Editing a minibinder against a Chitinophaga DUF4878 protein

A phenylalanine stands out at this site, its ring carried on a loop between two strands. The target is a DUF4878 domain-containing protein from Chitinophaga, possibly just one domain of it, and the site also takes in helices and several lysines. The starting design was an 84-residue minibinder. All structures and binding effects here were predicted, and nothing was measured.

Target sequence: MKYLILFCFTLLVTNCDAQTSPVNVVKEYLSAIDSFDYVKAKKLLILNDNNLKSLQNIKKASDSMTPSKRAKYLSNKKVYHFKEEKVSAETAKIIATNNQGDFTVAIVFNLKKVGNKWLINDYTSDI

Starting binder: MSEDYSDEEIVAAARRIKREYPETEVSEAKLAYWIYALLSQGYTLEEAKAEIREALDSGDVRALDQGAGPLDYEKLGKLIRKLQ

Each trial was compared with the parent sequence, meaning the best design up to that point. Edits always refer to the binder. Both chains have a Tyr73, so watch which one is meant.

Trial 1 was S2Q + R81E. Binder Ser2, in the N-terminal loop, only grazed target Lys69, while Arg81 in helix 5 formed a salt bridge with target Asp102. The pair was predicted to bind far worse. Gln2 brushed target Ala61 and Ser64, Glu81 found no steady partner, and binder Tyr73 traded its hydrogen bond to target Tyr80 for packing. Putting an acid opposite Asp102 was the likely problem, although neither edit was tested alone.

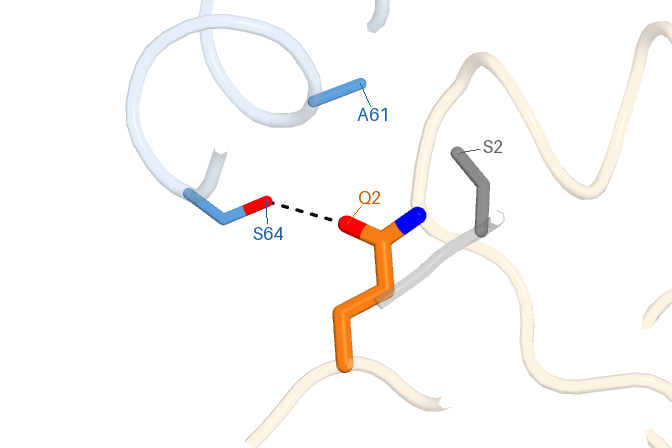
S2Q near target Ala61 and Ser64, with the old binder laid onto the new pose, the old side chain in gray, the new one in orange and target residues in blue. In every panel, a dashed line is a polar contact in that particular model; some don't hold up in repeat predictions, and the text doesn't count them.

Trial 2 combined G42I + Y73W. The binder's loop residue Gly42 had minimal contact with target Ala61. Its Tyr73, in helix 5, packed against target Lys78, Asn98, Gln100 and Val105 and hydrogen-bonded to Tyr80. The variant scored below the parent sequence. Ile42 reached target Lys60, but Trp73 lost Asn98 and the Tyr80 bond, and binder Leu71 lost its backbone hydrogen bond to target Lys78. Either the larger ring or the loss of a flexible glycine could have been responsible.

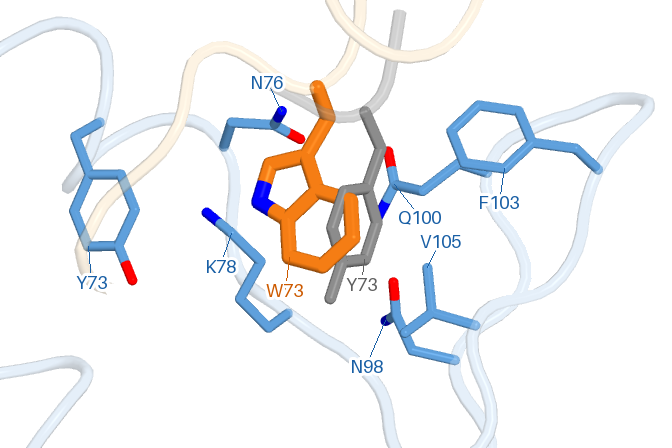
Y73W among target Tyr73, Asn76, Lys78, Asn98, Gln100, Phe103 and Val105.

Trial 3 made Y73L alone, replacing the same ring that lay across the target's strands and bonded to Tyr80. Predicted affinity was lower. Leucine kept only target Lys78 and Gln100, and the Leu71 backbone bond went again, though binder Pro70 picked up target Ser62. In this pose, the smaller side chain probably gave up contacts without supplying a polar interaction in exchange.

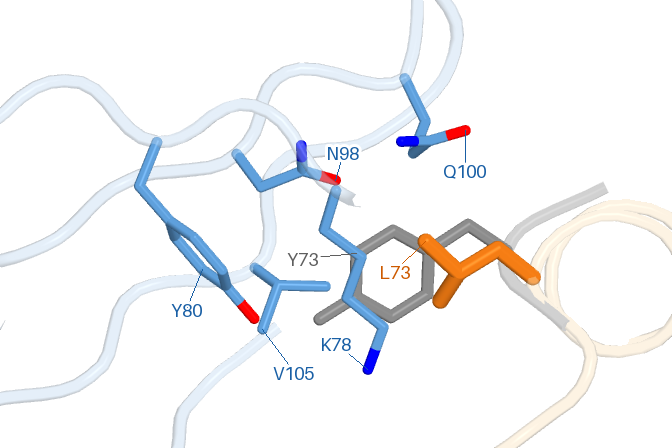
Y73L with target Lys78, Tyr80, Asn98, Gln100 and Val105.

Trial 4 paired Y43N + A63S, in a loop and in helix 4 respectively. Neither old residue had a steady contact with the target. This design was predicted to bind better and became the parent sequence. The new residues had no steady contacts either, and the only gain was binder Pro70 packing against target Ala61. That hardly explains the result. An effect on the binder's own shape was possible, but it could not be assigned to either edit.

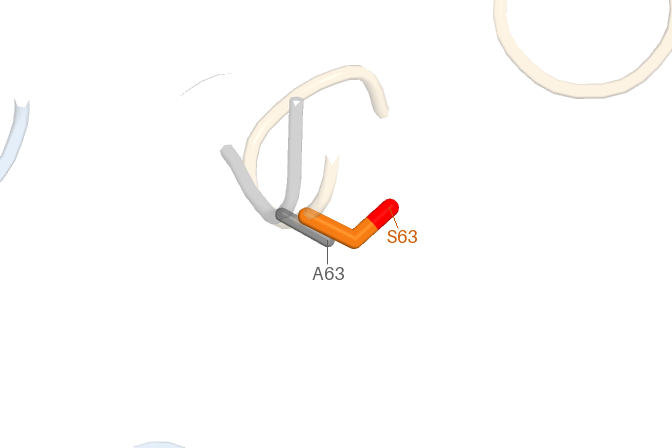
A63S, with no target residue close enough to be drawn.

In trial 5, A29L enlarged a helix 2 residue that just reached target Ile127. The edit was predicted to be damaging. Leu29 did pack against Ile127, as did binder Leu76, so the contacts offer no explanation. More hydrophobic contact did not guarantee a better prediction.

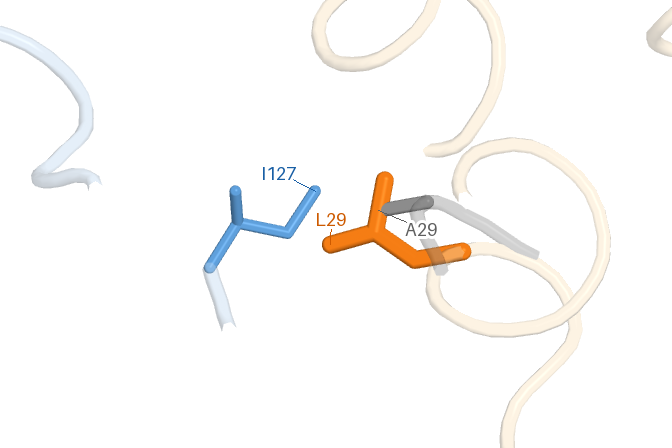
A29L beside target Ile127.

Trial 6, D4Y, changed an aspartate in the binder's N-terminal loop that formed a salt bridge with target Lys69. Predicted affinity was far lower, and the variant could not be placed reliably on the target. Tyrosine has no charge to offer a lysine, so the ion pair may have helped hold the pose, though the added bulk could also have interfered.

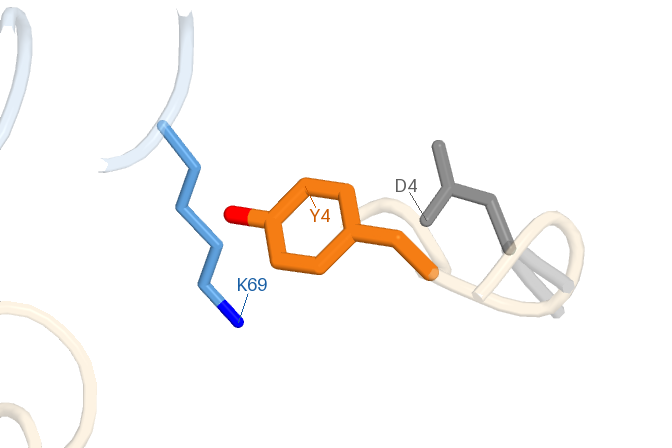
D4Y with target Lys69.

Trial 7 tested L71Y in the loop before helix 5, where the leucine's backbone hydrogen-bonded to target Lys78. It scored below the parent sequence. Tyr71 only skimmed target Ala61 and Tyr73, and the binder's own Tyr73 lost its bond to target Tyr80 and its packing on Asn98. A backbone bond needs no particular side chain, so the larger ring probably acted by shifting the loop.

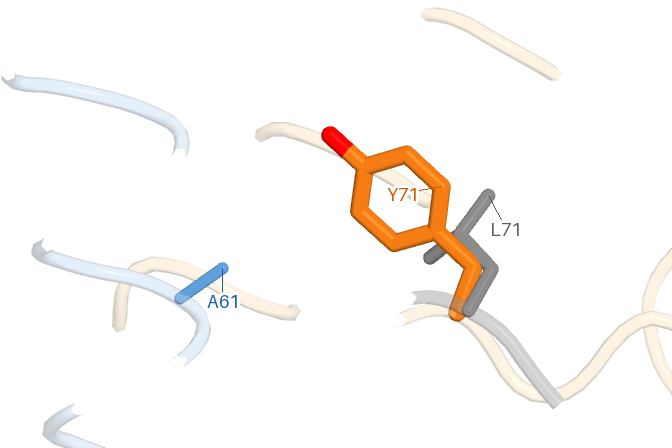
L71Y near target Ala61.

Trial 8 was S40F, at a helix 2 serine in faint contact with target Lys60, Ala61 and Ser64. The variant was predicted to bind worse. Phe40 packed against target Ala61, Met65 and Tyr73. Binder Pro70 left Ala61, while it and binder Asp72 gained backbone hydrogen bonds to target Tyr73. The ring may have competed for space with the binder's own loop, though the contacts alone don't account for the decline.

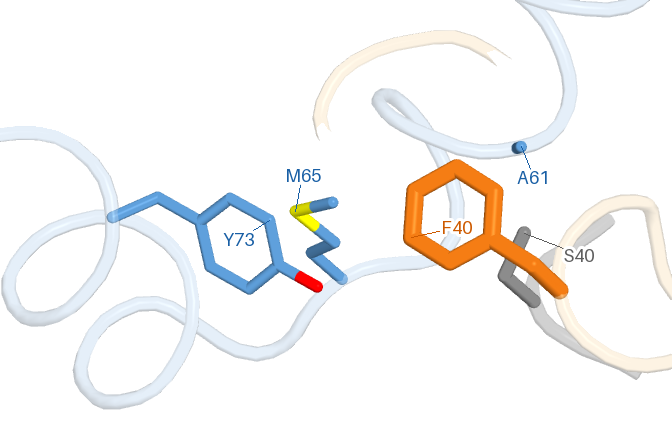
S40F with target Ala61, Met65 and Tyr73.

Trial 9 put an acid, Y73E, in place of the binder tyrosine that packed around target Lys78 and Val105 and bonded to Tyr80. The edit was predicted to be tolerated, with about the same result as the parent sequence, and was not kept. Glu73 formed a salt bridge with target Lys78 and a hydrogen bond to Asn98. Binder Ala68 gained backbone bonds to target Tyr73 and Lys78, while Leu71 lost its own. The new polar interactions plausibly compensated for the missing ring.

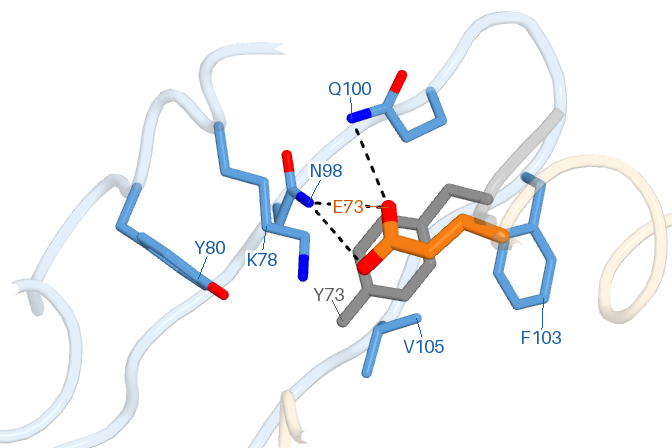
Y73E among target Lys78, Tyr80, Asn98, Gln100, Phe103 and Val105.

Trial 10 brought A68V + P70K. Binder Ala68 in helix 4 lay at the edge of contact with target Ile58, and the loop residue Pro70 packed against target Phe36, Ala61, Ser62, Met65 and Tyr73. Predicted affinity was essentially unchanged, so the parent sequence stayed. Val68 packed against target Ile107 and Ser125. Lys70 lay along target Ile33, Phe36, Ile58, Ala61, Met65 and Tyr73 and hydrogen-bonded to the Ile33 backbone. Lysine's long hydrocarbon stem may have stood in for proline, but opposing effects of the two edits could not be excluded.

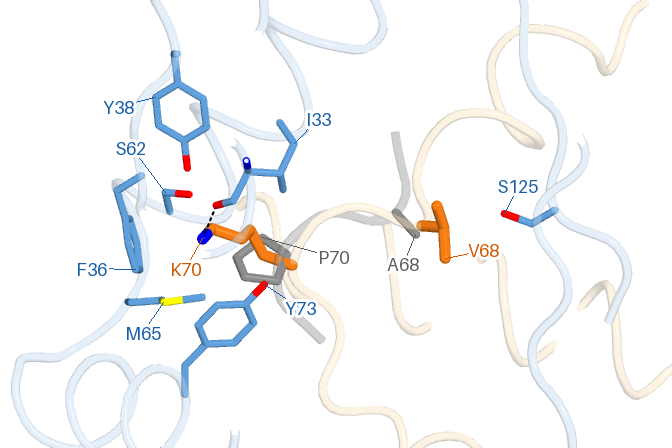
P70K + A68V with target Ile33, Phe36, Tyr38, Ser62, Met65, Tyr73 and Ser125.

Trial 11, I80V, shortened a helix 5 residue that rested on target Phe103 and Ile127. It scored about level with the parent sequence and was not carried forward. Val80 kept Phe103 and lost Ile127, suggesting that the latter contact added little from this position.

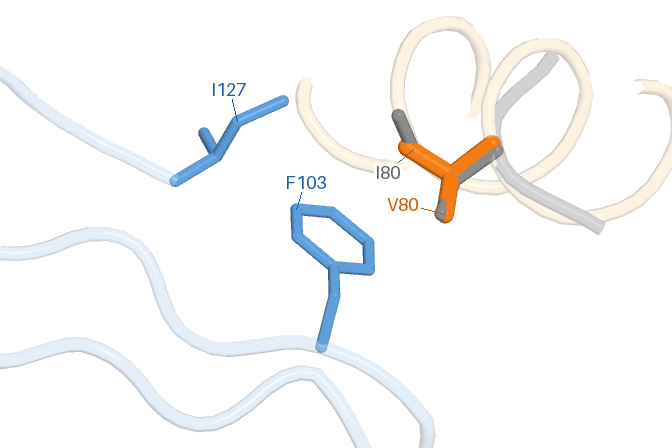
I80V with target Phe103 and Ile127.

In trial 12, Y33W replaced a helix 2 tyrosine that packed against target Ser125 and Ile127. The edit was predicted to be advantageous, and this variant became the parent sequence. Trp33 had the same partners, but the surrounding interface shifted. Binder Ser40 packed against target Ala61 and made a backbone hydrogen bond with Ser64, binder Gln66 bonded to target Ser54, and binder Pro70 left target Ala61, Met65 and Tyr73. The broader ring may have covered the end of the target's strand better and reseated the binder.

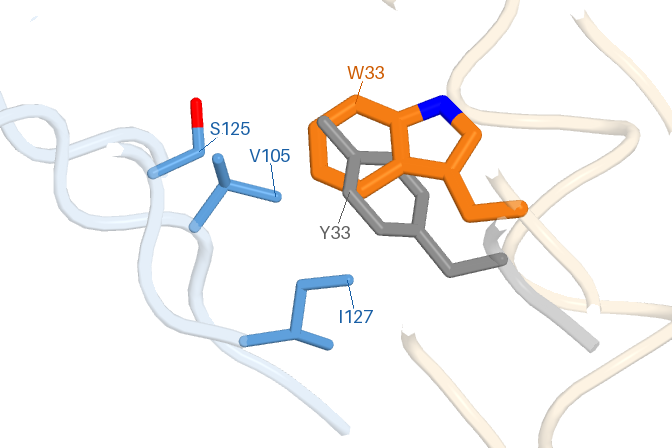
Y33W with target Val105, Ser125 and Ile127.

Trial 13 was D65I in helix 4, where the aspartate packed against target Thr124 and hydrogen-bonded to the Ser125 backbone. Predicted affinity was lower. Ile65 merely grazed target Tyr123. Binder Lys30 swapped its bond to the Ser125 backbone for a salt bridge with target Asp126, and binder Ser40 lost its new contacts. Binder Trp33 and Ile80 gained packing on target Val105 and Ile127 respectively. The likely cost was leaving the strand's backbone without polar partners, a role isoleucine's side chain cannot fill.

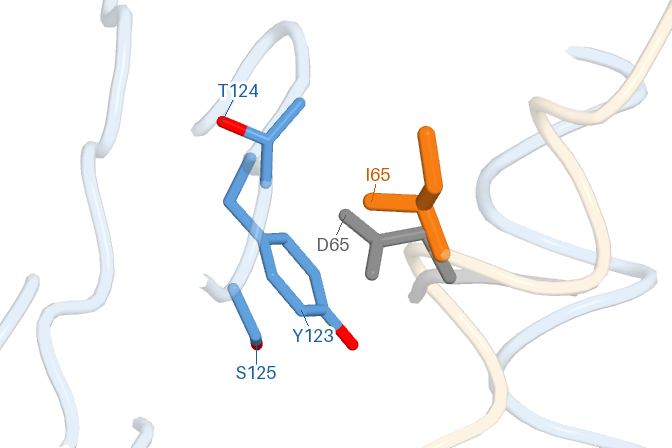
D65I beside target Tyr123, Thr124 and Ser125.

Trial 14 repeated Y73L, now with Asn43, Ser63 and Trp33 in the binder. The tyrosine still touched target Lys78, Asn98, Gln100 and Val105 and bonded to Tyr80. This time the edit was predicted to be tolerated, about level with the parent sequence, which was retained. Leu73 packed against target Lys78 and Asn98. The reseated binder perhaps depended less on the tyrosine, a reminder that an edit's effect can change with its background.

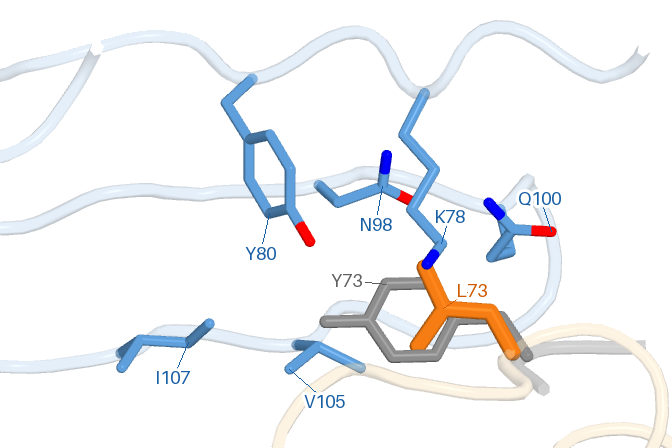
Y73L with target Lys78, Tyr80, Asn98, Gln100, Val105 and Ile107.

Trial 15 made K30Q in helix 2, where the lysine hydrogen-bonded to the backbone of target Ser125. The variant scored far below the parent sequence, and no dependable pose emerged. Glutamine can also donate hydrogen bonds, so lysine's reach or its positive charge near target Asp126 probably mattered.

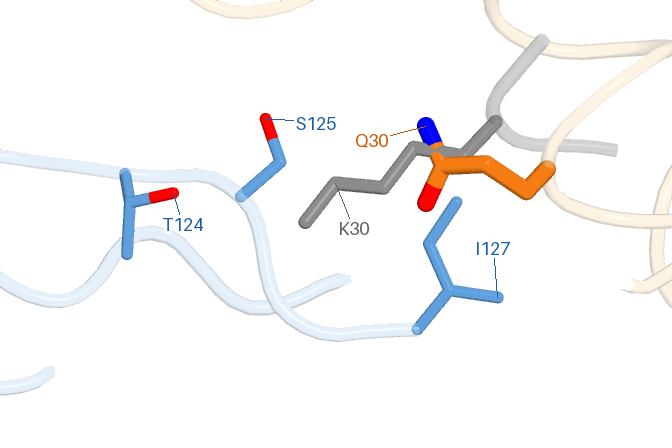
K30Q with target Thr124, Ser125 and Ile127.

Trial 16 combined K30D + S63N. Besides the Lys30 bond to the target's Ser125 backbone, this involved binder Ser63, which by now packed against target Lys53 and made a backbone hydrogen bond with Asn50. The pair was predicted to bind far worse, again with an uncertain placement. An acid near target Asp126 would be expected to be unfavorable, consistent with K30Q, but the contribution of S63N was not isolated.

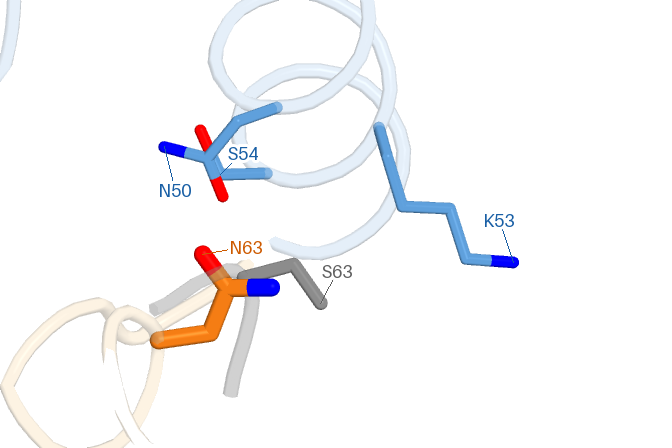
S63N near target Asn50, Lys53 and Ser54, with the variant laid onto the earlier design's pose.

The best design overall came from trial 12 and carried Y33W + Y43N + A63S. It was predicted to bind far better than the start, with a confidently modelled interface.

Final binder: MSEDYSDEEIVAAARRIKREYPETEVSEAKLAWWIYALLSQGNTLEEAKAEIREALDSGDVRSLDQGAGPLDYEKLGKLIRKLQ

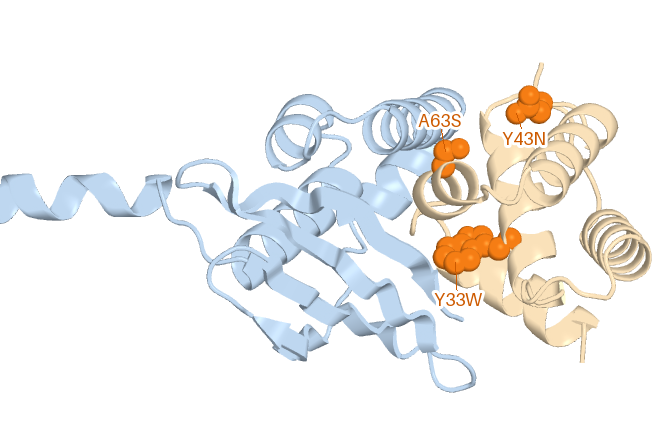
The whole final complex, with the target in pale blue, the binder in pale orange and side chains that differ from the start as orange spheres.

For this target, the predictions favored polar partners along the strand from Tyr123 to Ser125, with a broad ring alongside. On the binder, that meant a long, positive Lys30, a hydrogen-bond acceptor at Asp65 and Trp33 over target Ser125 and Ile127. Binder Gln66 also linked target Tyr123 to Asn50, Asn51 and Ser54 in the final model, though it was never edited.

Around the target's Phe103 loop, the models placed hydrophobic side chains at binder positions 76 and 80, with valine sufficient at 80, and Arg81 opposite target Asp102. Binder position 73, facing target Lys78, accepted tyrosine, glutamate or, in the later background, leucine. Acids suited the target's lysines, with binder Asp72 meeting Lys69 and Glu74 meeting Lys72 in the final complex. The predictions argued against replacing binder Asp4 with an aromatic residue, removing the charge at 30, making 65 hydrophobic or adding bulk at 29, 40 or 71, and, less certainly, against an acid at 81.